Antibody edits against a Campylobacter RelE family toxin

A tyrosine stood out on one helix of the target, flanked by lysines and glutamates and close to a phenylalanine on a strand. The target was a type II toxin-antitoxin system RelE family toxin from an unclassified Campylobacter, possibly one domain of it, and the binder was an antibody Fv. All structures and binding effects here were computed rather than measured, and may be mistaken.

Target sequence: MQWRIDFHKEVYKEFEKIGKVDSLFIIDKLKEFEKSYSEEFEKELIKIKKIKKLKTKSNIYRLRLRTFRVLYAKNNGILRLLVVRVRHRKNAYQNLETLDNIVENFENKIEQE

Starting design: VH: EVQLQQSGAELVKPGASVKLSCTASGFTITNYYIHWVKQRPEQGLEWIGRIYPGNGKTKYDPKFQGKATITADTSSNSAYLQLSSLTSEDTAVYYCSRQDSSTPIDYWGQGTLVTVSA VL: DIQMTQSPSSLSASLGGKVTITCKASQDVVYQLAWYQHKPGKGPRLLIHYAQLELPGIPSRFSGSGSGRDYSFSISNLEPEDIATYYCLQSYSLSTFGGGTKLEIK

The two are predicted to dock like this:
């Protein structure tokens, strides 16, 4: 079963701020991550601290990609990951509570459409 | 190398059906969307629909509901477009193409000409 | 359904010049807009994705910009190989091509 990555609409605005070279790098690495993703693979990356589950109301995970941080949620029922933030490490953890509604709505999806 | 190889040209009569094929090499279609696109002579590109072979789900432009049926066969790494009740308006070149999930369509087949003539 | 209005439908320009093509969507497509080059006898070629990101190997004289409903594509320093028809494609909701722009170089 293959998991798929989607981007929340605000992430496209973040790509614009990040610039072309770094956005292409991040997208390429997220494609590699998508192809390798399983919950077992996620646990391995947590063990080596490449991924961390954040201490937030909603279930947000953070992936490290060089100086960037990718925040994502997952939905096992439809095999989807939703990227909700892509930022430089200095700005990645600001106002995390603004993501809770997005993540909770995504977690409750029954069908991908 | 990523390739989409399409079946050969078709000459068919009005009212018949035709089934076009699109065979992938260099990737496994179960992991991608496969799209079909129509281009009438001297006209622009029209999106017909897509399939995700990994789960068999399809989506169509409303204009092609009932005209087009998109299927896939993962064992042959192939996708198909069936066109029913052919008319002269179905005379066109038909393209298959690939989309990775979060990026746009990146690779296209060479096109298949369908000619509907009495 | 999202409609895409691409302008102009045709262009004629000189070698070394610059052209700009626009696509307007009937609703916000949130950067999910790509630009394609299409030459007769071949499948279309993806040039730009997410409105603004050139693929590896695409010359920098091709550029894209825009947001919301309004997107632009430009070719600077026109070369003979740029003779083609260009299309935008939205993929925010289903997929919809613009009507195309046929580029000729005189």
């Amino acid at each position: 079963m293959q998991w798929r990555i989607d981007f929340h609409k605000e992430v496209y605005k973040e790509f614009e701020k990040i610039g072309k070279v770094d956005s292409l790098f991040i997208i390429d690495k997220l494609k590699e991550f998508e192809k390798s993703y399983s919950e077992e693979f996620e646990k391995e990356l947590i063990k080596i601290k490449k991924i961390k589950k954040l201490k937030t109301k909603s279930n947000i995970y953070r992936l490290r990609l060089r100086t960037f941080r990718v925040l994502y949620a997952k939905n096992n029922g439809i095999l989807r990951l939703l990227v909700v933030r892509v930022r430089h490490r200095k700005n990645a953890y600001q106002n995390l509570e603004t993501l809770d509604n997005i993540v909770e709505n995504f977690e409750n999806k029954i069908e991908q459409e | 190398e990523v390739q989409l190889q399409q079946s050969g040209a078709e000459l068919v009569k009005p009212g018949a059906s035709v089934k076009l094929s699109c065979t992938a090499s260099g990737f496994t279609i179960t992991n991608y969307y496969i799209h079909w696109v129509k281009q009438r002579p001297e006209q622009g590109l029209e999106w017909i629909g897509r399939i995700y072979p990994g789960n068999g789900k399809t989506k169509y432009d409303p204009k092609f509901q009932g005209k087009a049926t998109i299927t896939a066969d993962t064992s042959s790494n192939s996708a198909y477009l069936q066109l029913s009740s052919l008319t002269s308006e179905d005379t066109a070149v038909y393209y298959c193409s690939r989309q990775d999930s979060s990026t746009p369509i990146d690779y296209w087949g060479q096109g298949t000409l369908v000619t509907v003539s009495a | 359904d999202i409609q895409m209005t691409q302008s102009p439908s045709s262009l004629s320009a000189s070698l070394g010049g610059k052209v700009t093509i626009t696509c307007k969507a009937s609703q916000d497509v949130v950067y999910q807009l790509a630009w394609y080059q299409h030459k007769p006898g071949k499948g279309p070629r993806l040039l730009i994705h997410y409105a603004q990101l050139e693929l590896p190997g695409i010359p920098s004289r091709f550029s894209g910009s825009g947001s919301g409903r309004d997107y632009s594509f430009s070719i600077s320093n026109l070369e003979p190989e740029d003779i083609a028809t260009y299309y935008c494609l939205q993929s925010y909701s289903l997929s919809t091509f613009g009507g195309g722009t046929k580029l000729e170089i005189k």

Numbering runs sequentially along each chain. H: and L: mark the antibody's heavy and light chains, and unprefixed residues belong to the target. At the start, L:Y31, L:Q32 and L:Y50 surrounded that tyrosine, Y12, while L:L53 and L:E54 met K20. CDR-H3 reached F7, K31 and E34. Each mutant was made from, and compared with, the best design so far, called the incumbent.

The first mutant carried H:G54V in CDR-H2, and predicted affinity rose. The glycine had made no steady contact, whereas valine just grazed Q2 near the target's N-terminus. So faint a touch hardly explained the gain. This mutant became the incumbent.

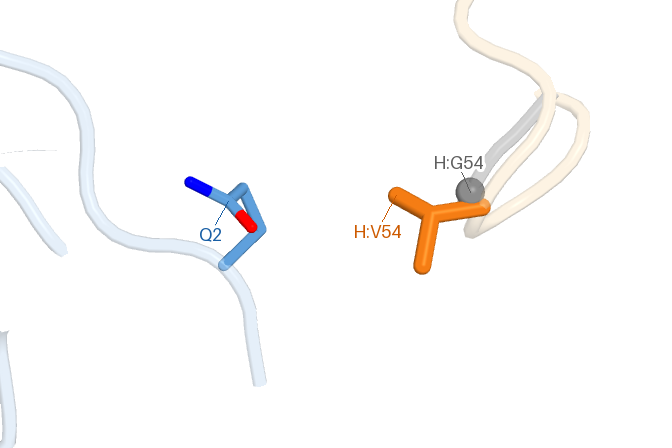
H:G54V near Q2, with the old binder laid onto the new pose; close-ups show old side chains gray, new ones orange and target residues blue. Throughout, dashed lines are the polar contacts of just the one model drawn; some don't hold up in repeat predictions, and the text doesn't count them.

With H:K59G in CDR-H2 and L:V30F in CDR-L1, the modelled interface deteriorated. Glycine gave up the lysine's salt bridge to E113. The valine had rested on K9, but phenylalanine lay against Y12, K13 and E16. The pose shifted, adding heavy-chain contacts at Q2 and R4 while separating H:D100 from its salt-bridge partner K31 and L:Y50 from F7. Either edit could have been responsible, and both were dropped.

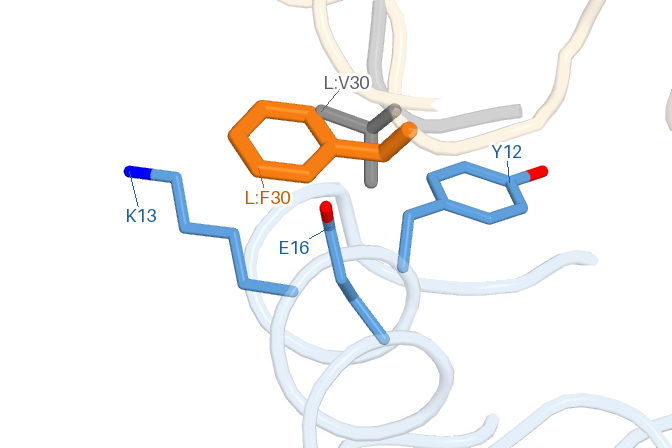
L:V30F beside Y12, K13 and E16, with the old binder laid onto the new pose.

Pairing H:Y52P in CDR-H2 with L:L53Q in CDR-L2 made predicted affinity fall sharply. The tyrosine had leaned on Q2 and the leucine on K20 and S23, but the mutant could not be placed reliably on the target. Proline may have distorted its loop, or glutamine may have been too polar for the leucine's place.

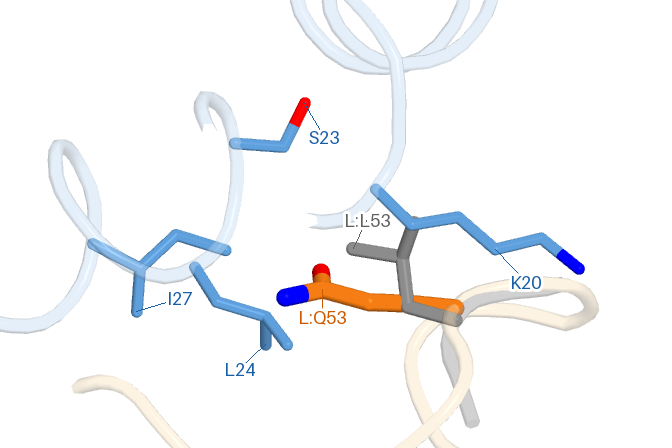
L:L53Q near K20, S23, L24 and I27, with the mutant laid onto the earlier design's pose.

H:Y52H was then tried alone, and the modelled interface deteriorated severely. No dependable pose emerged to compare with the tyrosine's contact at Q2. A smaller, more polar ring apparently could not replace tyrosine, although the contacts did not reveal why.

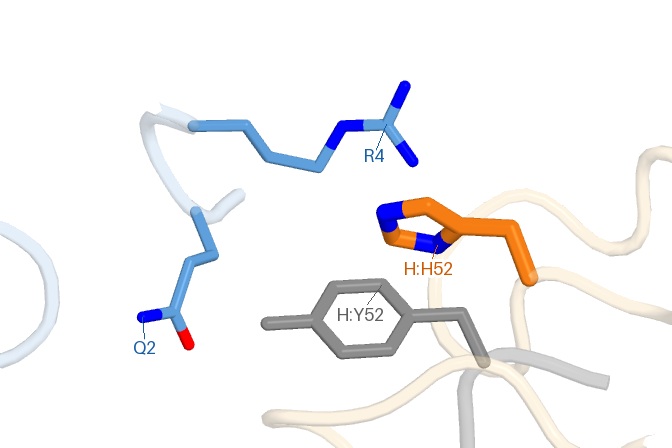
H:Y52H with Q2 and R4.

Next came L:Q32K in CDR-L1 and L:Q52F in CDR-L2, for which predicted affinity rose. L:Q32 had only brushed Y12, whereas lysine lay against the ring and formed a salt bridge with D6. L:Q52 had touched E16 and hydrogen-bonded to the backbone of Y12; phenylalanine traded that bond for packing on F15 and stayed against E16. Charge pairing and aromatic contact were both plausible contributors, and the two edits were carried forward together.

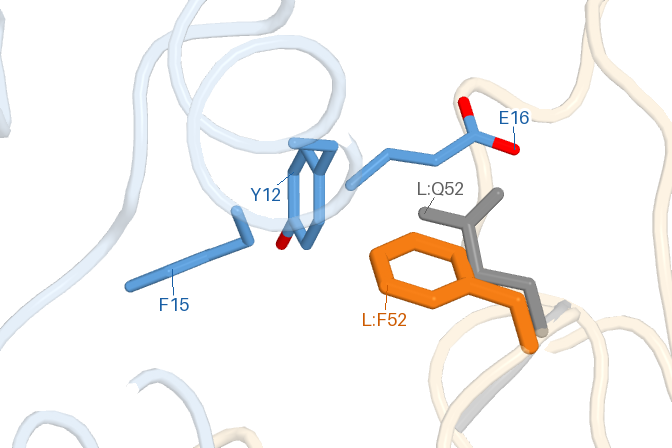
L:Q52F with Y12, F15 and E16.

The modelled interface improved with H:I29N in CDR-H1 and H:T103I in CDR-H3. Asparagine reached Q2, where the isoleucine had lacked any lasting contact. H:T103 had rested on K31, and its more hydrophobic replacement also met I5 and L30, a good chemical match. The pose moved, bringing H:N31 onto M1, Q2 and R4. H:D100 lost its salt bridge to K31 but also escaped the like charge of E34. The credit could not be divided, and this double mutant became the incumbent.

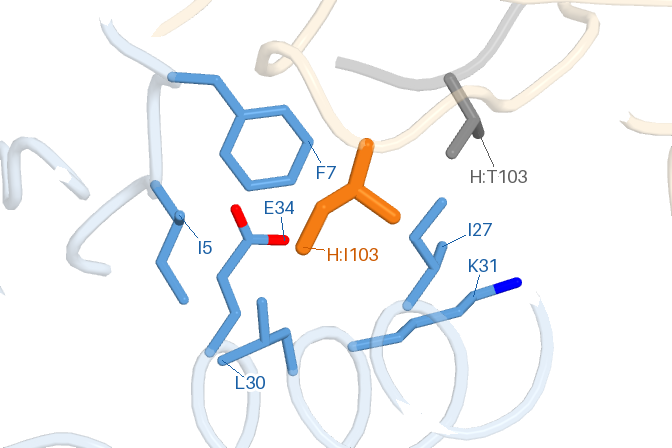
H:T103I among I5, F7, I27, L30, K31 and E34.

Predicted affinity fell when H:I105W in CDR-H3 was combined with L:Y50I in CDR-L2. Tryptophan did not keep the isoleucine's contact with K31. L:Y50 had spanned F7, Y12 and I27, but isoleucine reached only Y12, suggesting that hydrophobicity without the ring's reach was insufficient. H:N31 also lost contacts, while other heavy-chain residues gained some. Neither edit was kept.

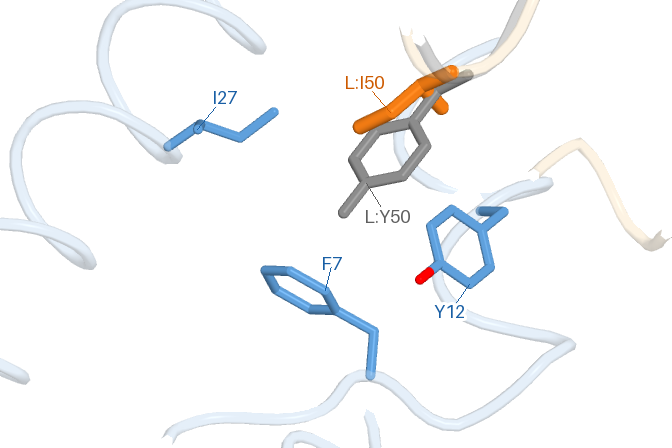
L:Y50I with F7, Y12 and I27.

The single edit L:Y31F in CDR-L1 produced a steep fall in predicted affinity. Phenylalanine lay on Y12, K13 and E16 just as tyrosine had, and the visible losses were distant, with H:Y33 leaving Q112 and H:K57 leaving E111. The missing hydroxyl may have suited these charged surroundings, but the local contacts did not account for the result.

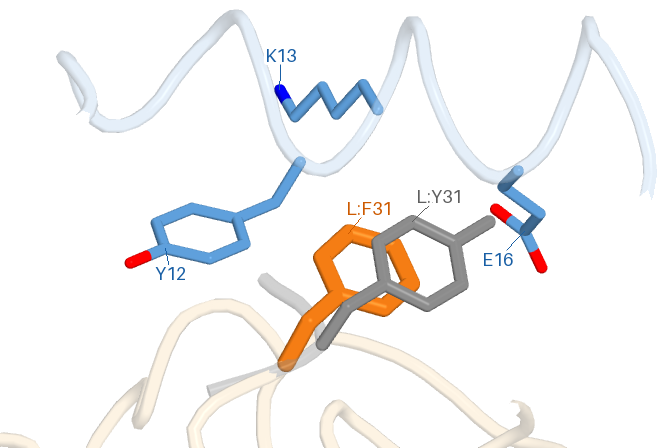
L:Y31F against Y12, K13 and E16.

Another mutant combined H:D100E in CDR-H3 with L:Y31F, and the modelled interface deteriorated markedly. In the incumbent, H:D100 formed a salt bridge with R4 and a hydrogen bond from its backbone to R80. The longer glutamate held no steady contact, the pose shifted, and H:N31 lost several interactions. L:F31 kept the tyrosine's neighbours. Since L:Y31F was already very costly alone, the cost of glutamate remained uncertain.

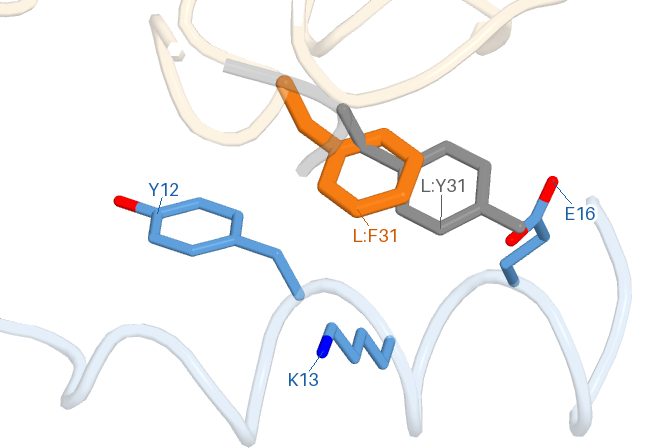
L:Y31F, in the mutant also carrying H:D100E, with Y12, K13 and E16.

For H:N31S in CDR-H1 together with L:F52I, predicted affinity fell a long way. Serine preserved hydrogen bonds to Q2, R4 and R80, but lost the asparagine's packing on M1 and R4 and its bond to the backbone of L79. Isoleucine left F15 and E16 and merely skimmed K20. H:Y52 gained contacts with I78, while the salt bridge from H:K57 to E111 broke. Both smaller side chains seemed to fill their sites less well, though neither was tested alone.

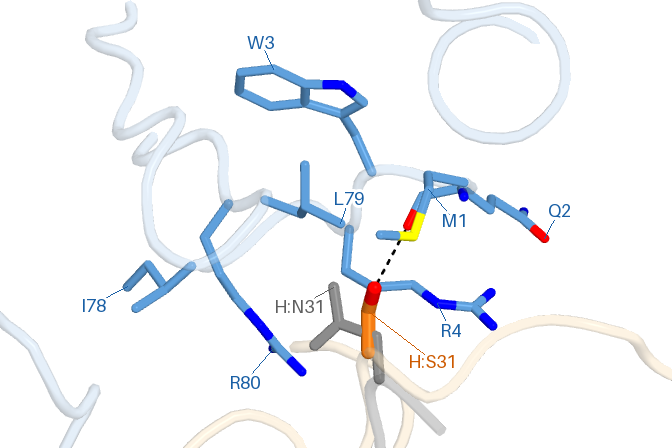
H:N31S with M1, Q2, R4, L79 and R80.

L:Y50L and L:F52H, both in CDR-L2, came next, and the modelled interface deteriorated badly. Leucine, like isoleucine before it, kept Y12 but lost F7 and I27. Histidine stayed on E16 but no longer met F15. The loop thus gave up much of its hydrophobic contact, a likely cause that could not be assigned to one edit.

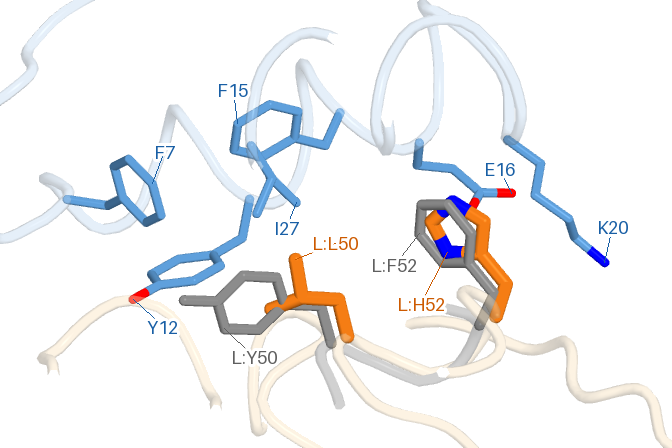
L:Y50L and L:F52H with F7, Y12, F15, E16 and I27.

H:S102V, in CDR-H3, made predicted affinity fall. The serine had lain along the target's strand, pairing backbone to backbone with I5, hydrogen-bonding to D6 and F7, and packing on both. Valine only rested against I5, and in the shifted pose H:N31 lost contacts with M1, R4 and L79. A branched side chain without a hydroxyl probably prevented the close approach that those hydrogen bonds required.

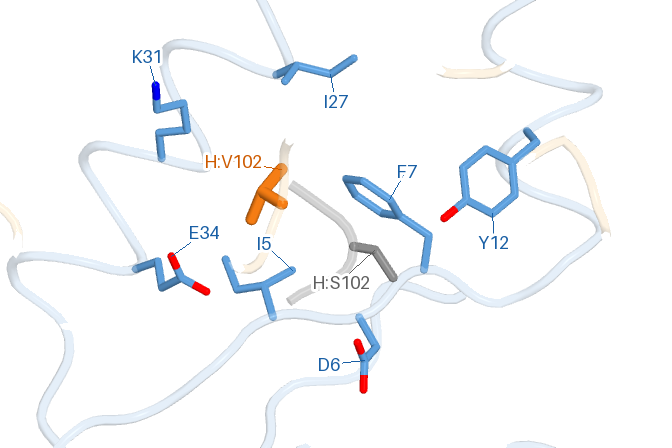
H:S102V with I5, D6, F7 and neighbouring target residues.

With L:Y31H, the modelled interface deteriorated drastically. Where tyrosine had covered Y12, K13 and E16, the histidine mutant gave no trustworthy pose. Taken with the phenylalanine result, this suggested that neither a plain ring nor a smaller polar one was enough.

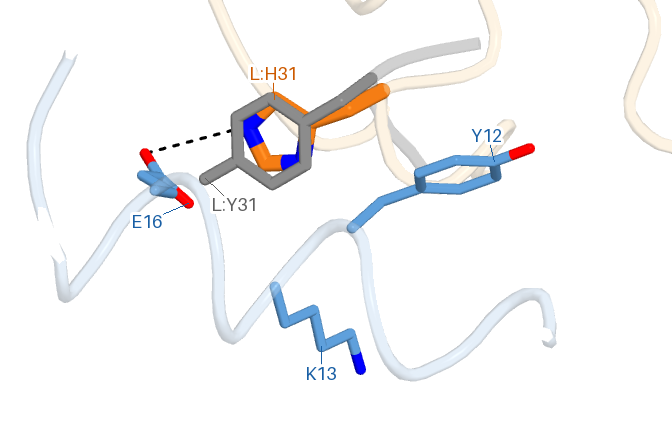
L:Y31H with Y12, K13 and E16.

The edits L:L53N and, in CDR-L3, L:Y92I were made together, and predicted affinity fell. Leucine had covered K20, S23 and L24, whereas asparagine retained only L24. At L:92, old and new side chains alike scarcely reached K9. The contacts therefore pointed to the loss of leucine's nonpolar surface, without proving it.

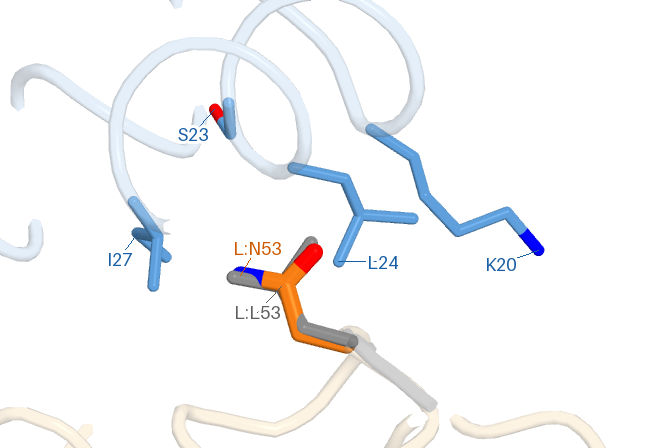
L:L53N with K20, S23, L24 and I27.

Under L:F52W, the modelled interface deteriorated. The larger ring abandoned F15 and E16 for K20, S23 and L24, the patch used by L:L53, which lost its own contact with K20. The salt bridge from H:K57 to E111 also disappeared. Tryptophan seemed too big for phenylalanine's place and probably competed with its neighbour.

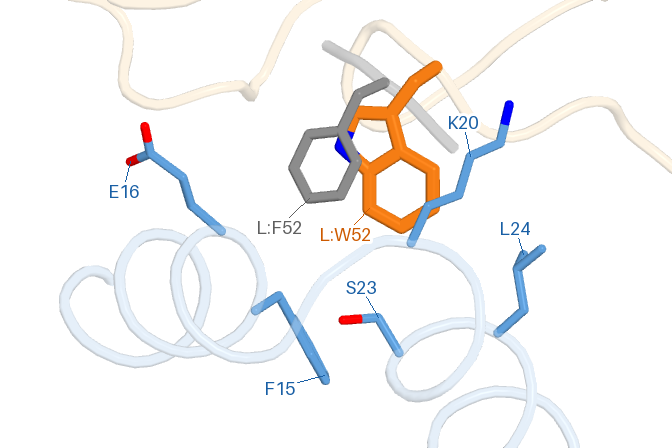
L:F52W with F15, E16, K20, S23 and L24.

Combining H:Y52R with L:Y31G brought a large fall in predicted affinity. H:Y52 had sat lightly against I78, R80 and Q112, and L:Y31 against Y12, K13 and E16, but this mutant had no credible pose. Arginine may have been repelled by R80, and glycine removed the light-chain ring entirely. Both positions had already proved sensitive to single edits.

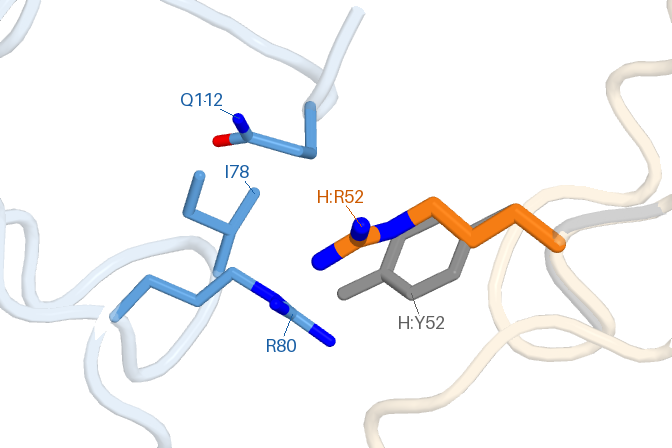
H:Y52R near I78, R80 and Q112, with the mutant laid onto the earlier design's pose.

The best design overall carried H:I29N, H:G54V, H:T103I, L:Q32K and L:Q52F. Its predicted affinity was far above that of the start, and its interface was modelled with confidence.

Final design: VH: EVQLQQSGAELVKPGASVKLSCTASGFTNTNYYIHWVKQRPEQGLEWIGRIYPVNGKTKYDPKFQGKATITADTSSNSAYLQLSSLTSEDTAVYYCSRQDSSIPIDYWGQGTLVTVSA VL: DIQMTQSPSSLSASLGGKVTITCKASQDVVYKLAWYQHKPGKGPRLLIHYAFLELPGIPSRFSGSGSGRDYSFSISNLEPEDIATYYCLQSYSLSTFGGGTKLEIK

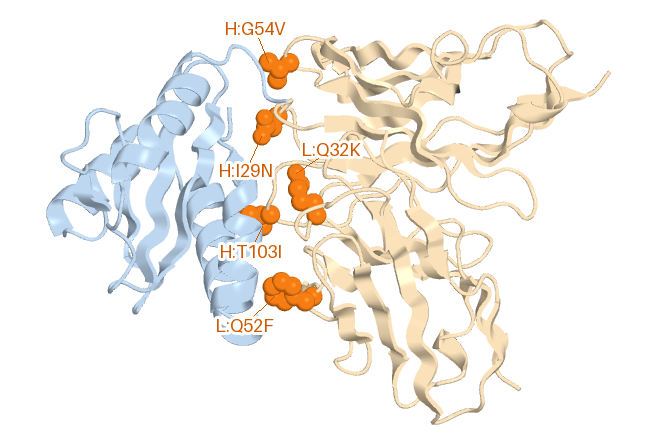
The final complex, with the target pale blue, the binder pale orange and side chains that differ from the start as orange spheres.

On the target's helices, the predictions favored aromatic side chains of a particular size: tyrosine at L:31 over Y12, K13 and E16, tyrosine at L:50 across F7, Y12 and I27, and phenylalanine at L:52 on F15. They also favored aliphatic packing, with leucine at L:53 on K20, S23 and L24 and isoleucine at H:103 on I5, L30 and K31. Along the target's N-terminal residues, they favored small polar side chains, namely H:N31 and H:D100 around R4 and H:S102 against the strand from I5 to F7. Salt bridges from L:E54 to K20 and H:K57 to E111 completed the site, while L:K32 kept Y12 but not its earlier bridge to D6.

The clearest things to avoid, on the evidence of single edits, were replacing L:Y31 even with a similar ring, putting histidine in place of the lightly engaged H:Y52, enlarging L:F52 to tryptophan and putting valine at H:102. Paired edits argued more tentatively against aliphatic residues at L:50, polar ones at L:53, and shortening H:N31.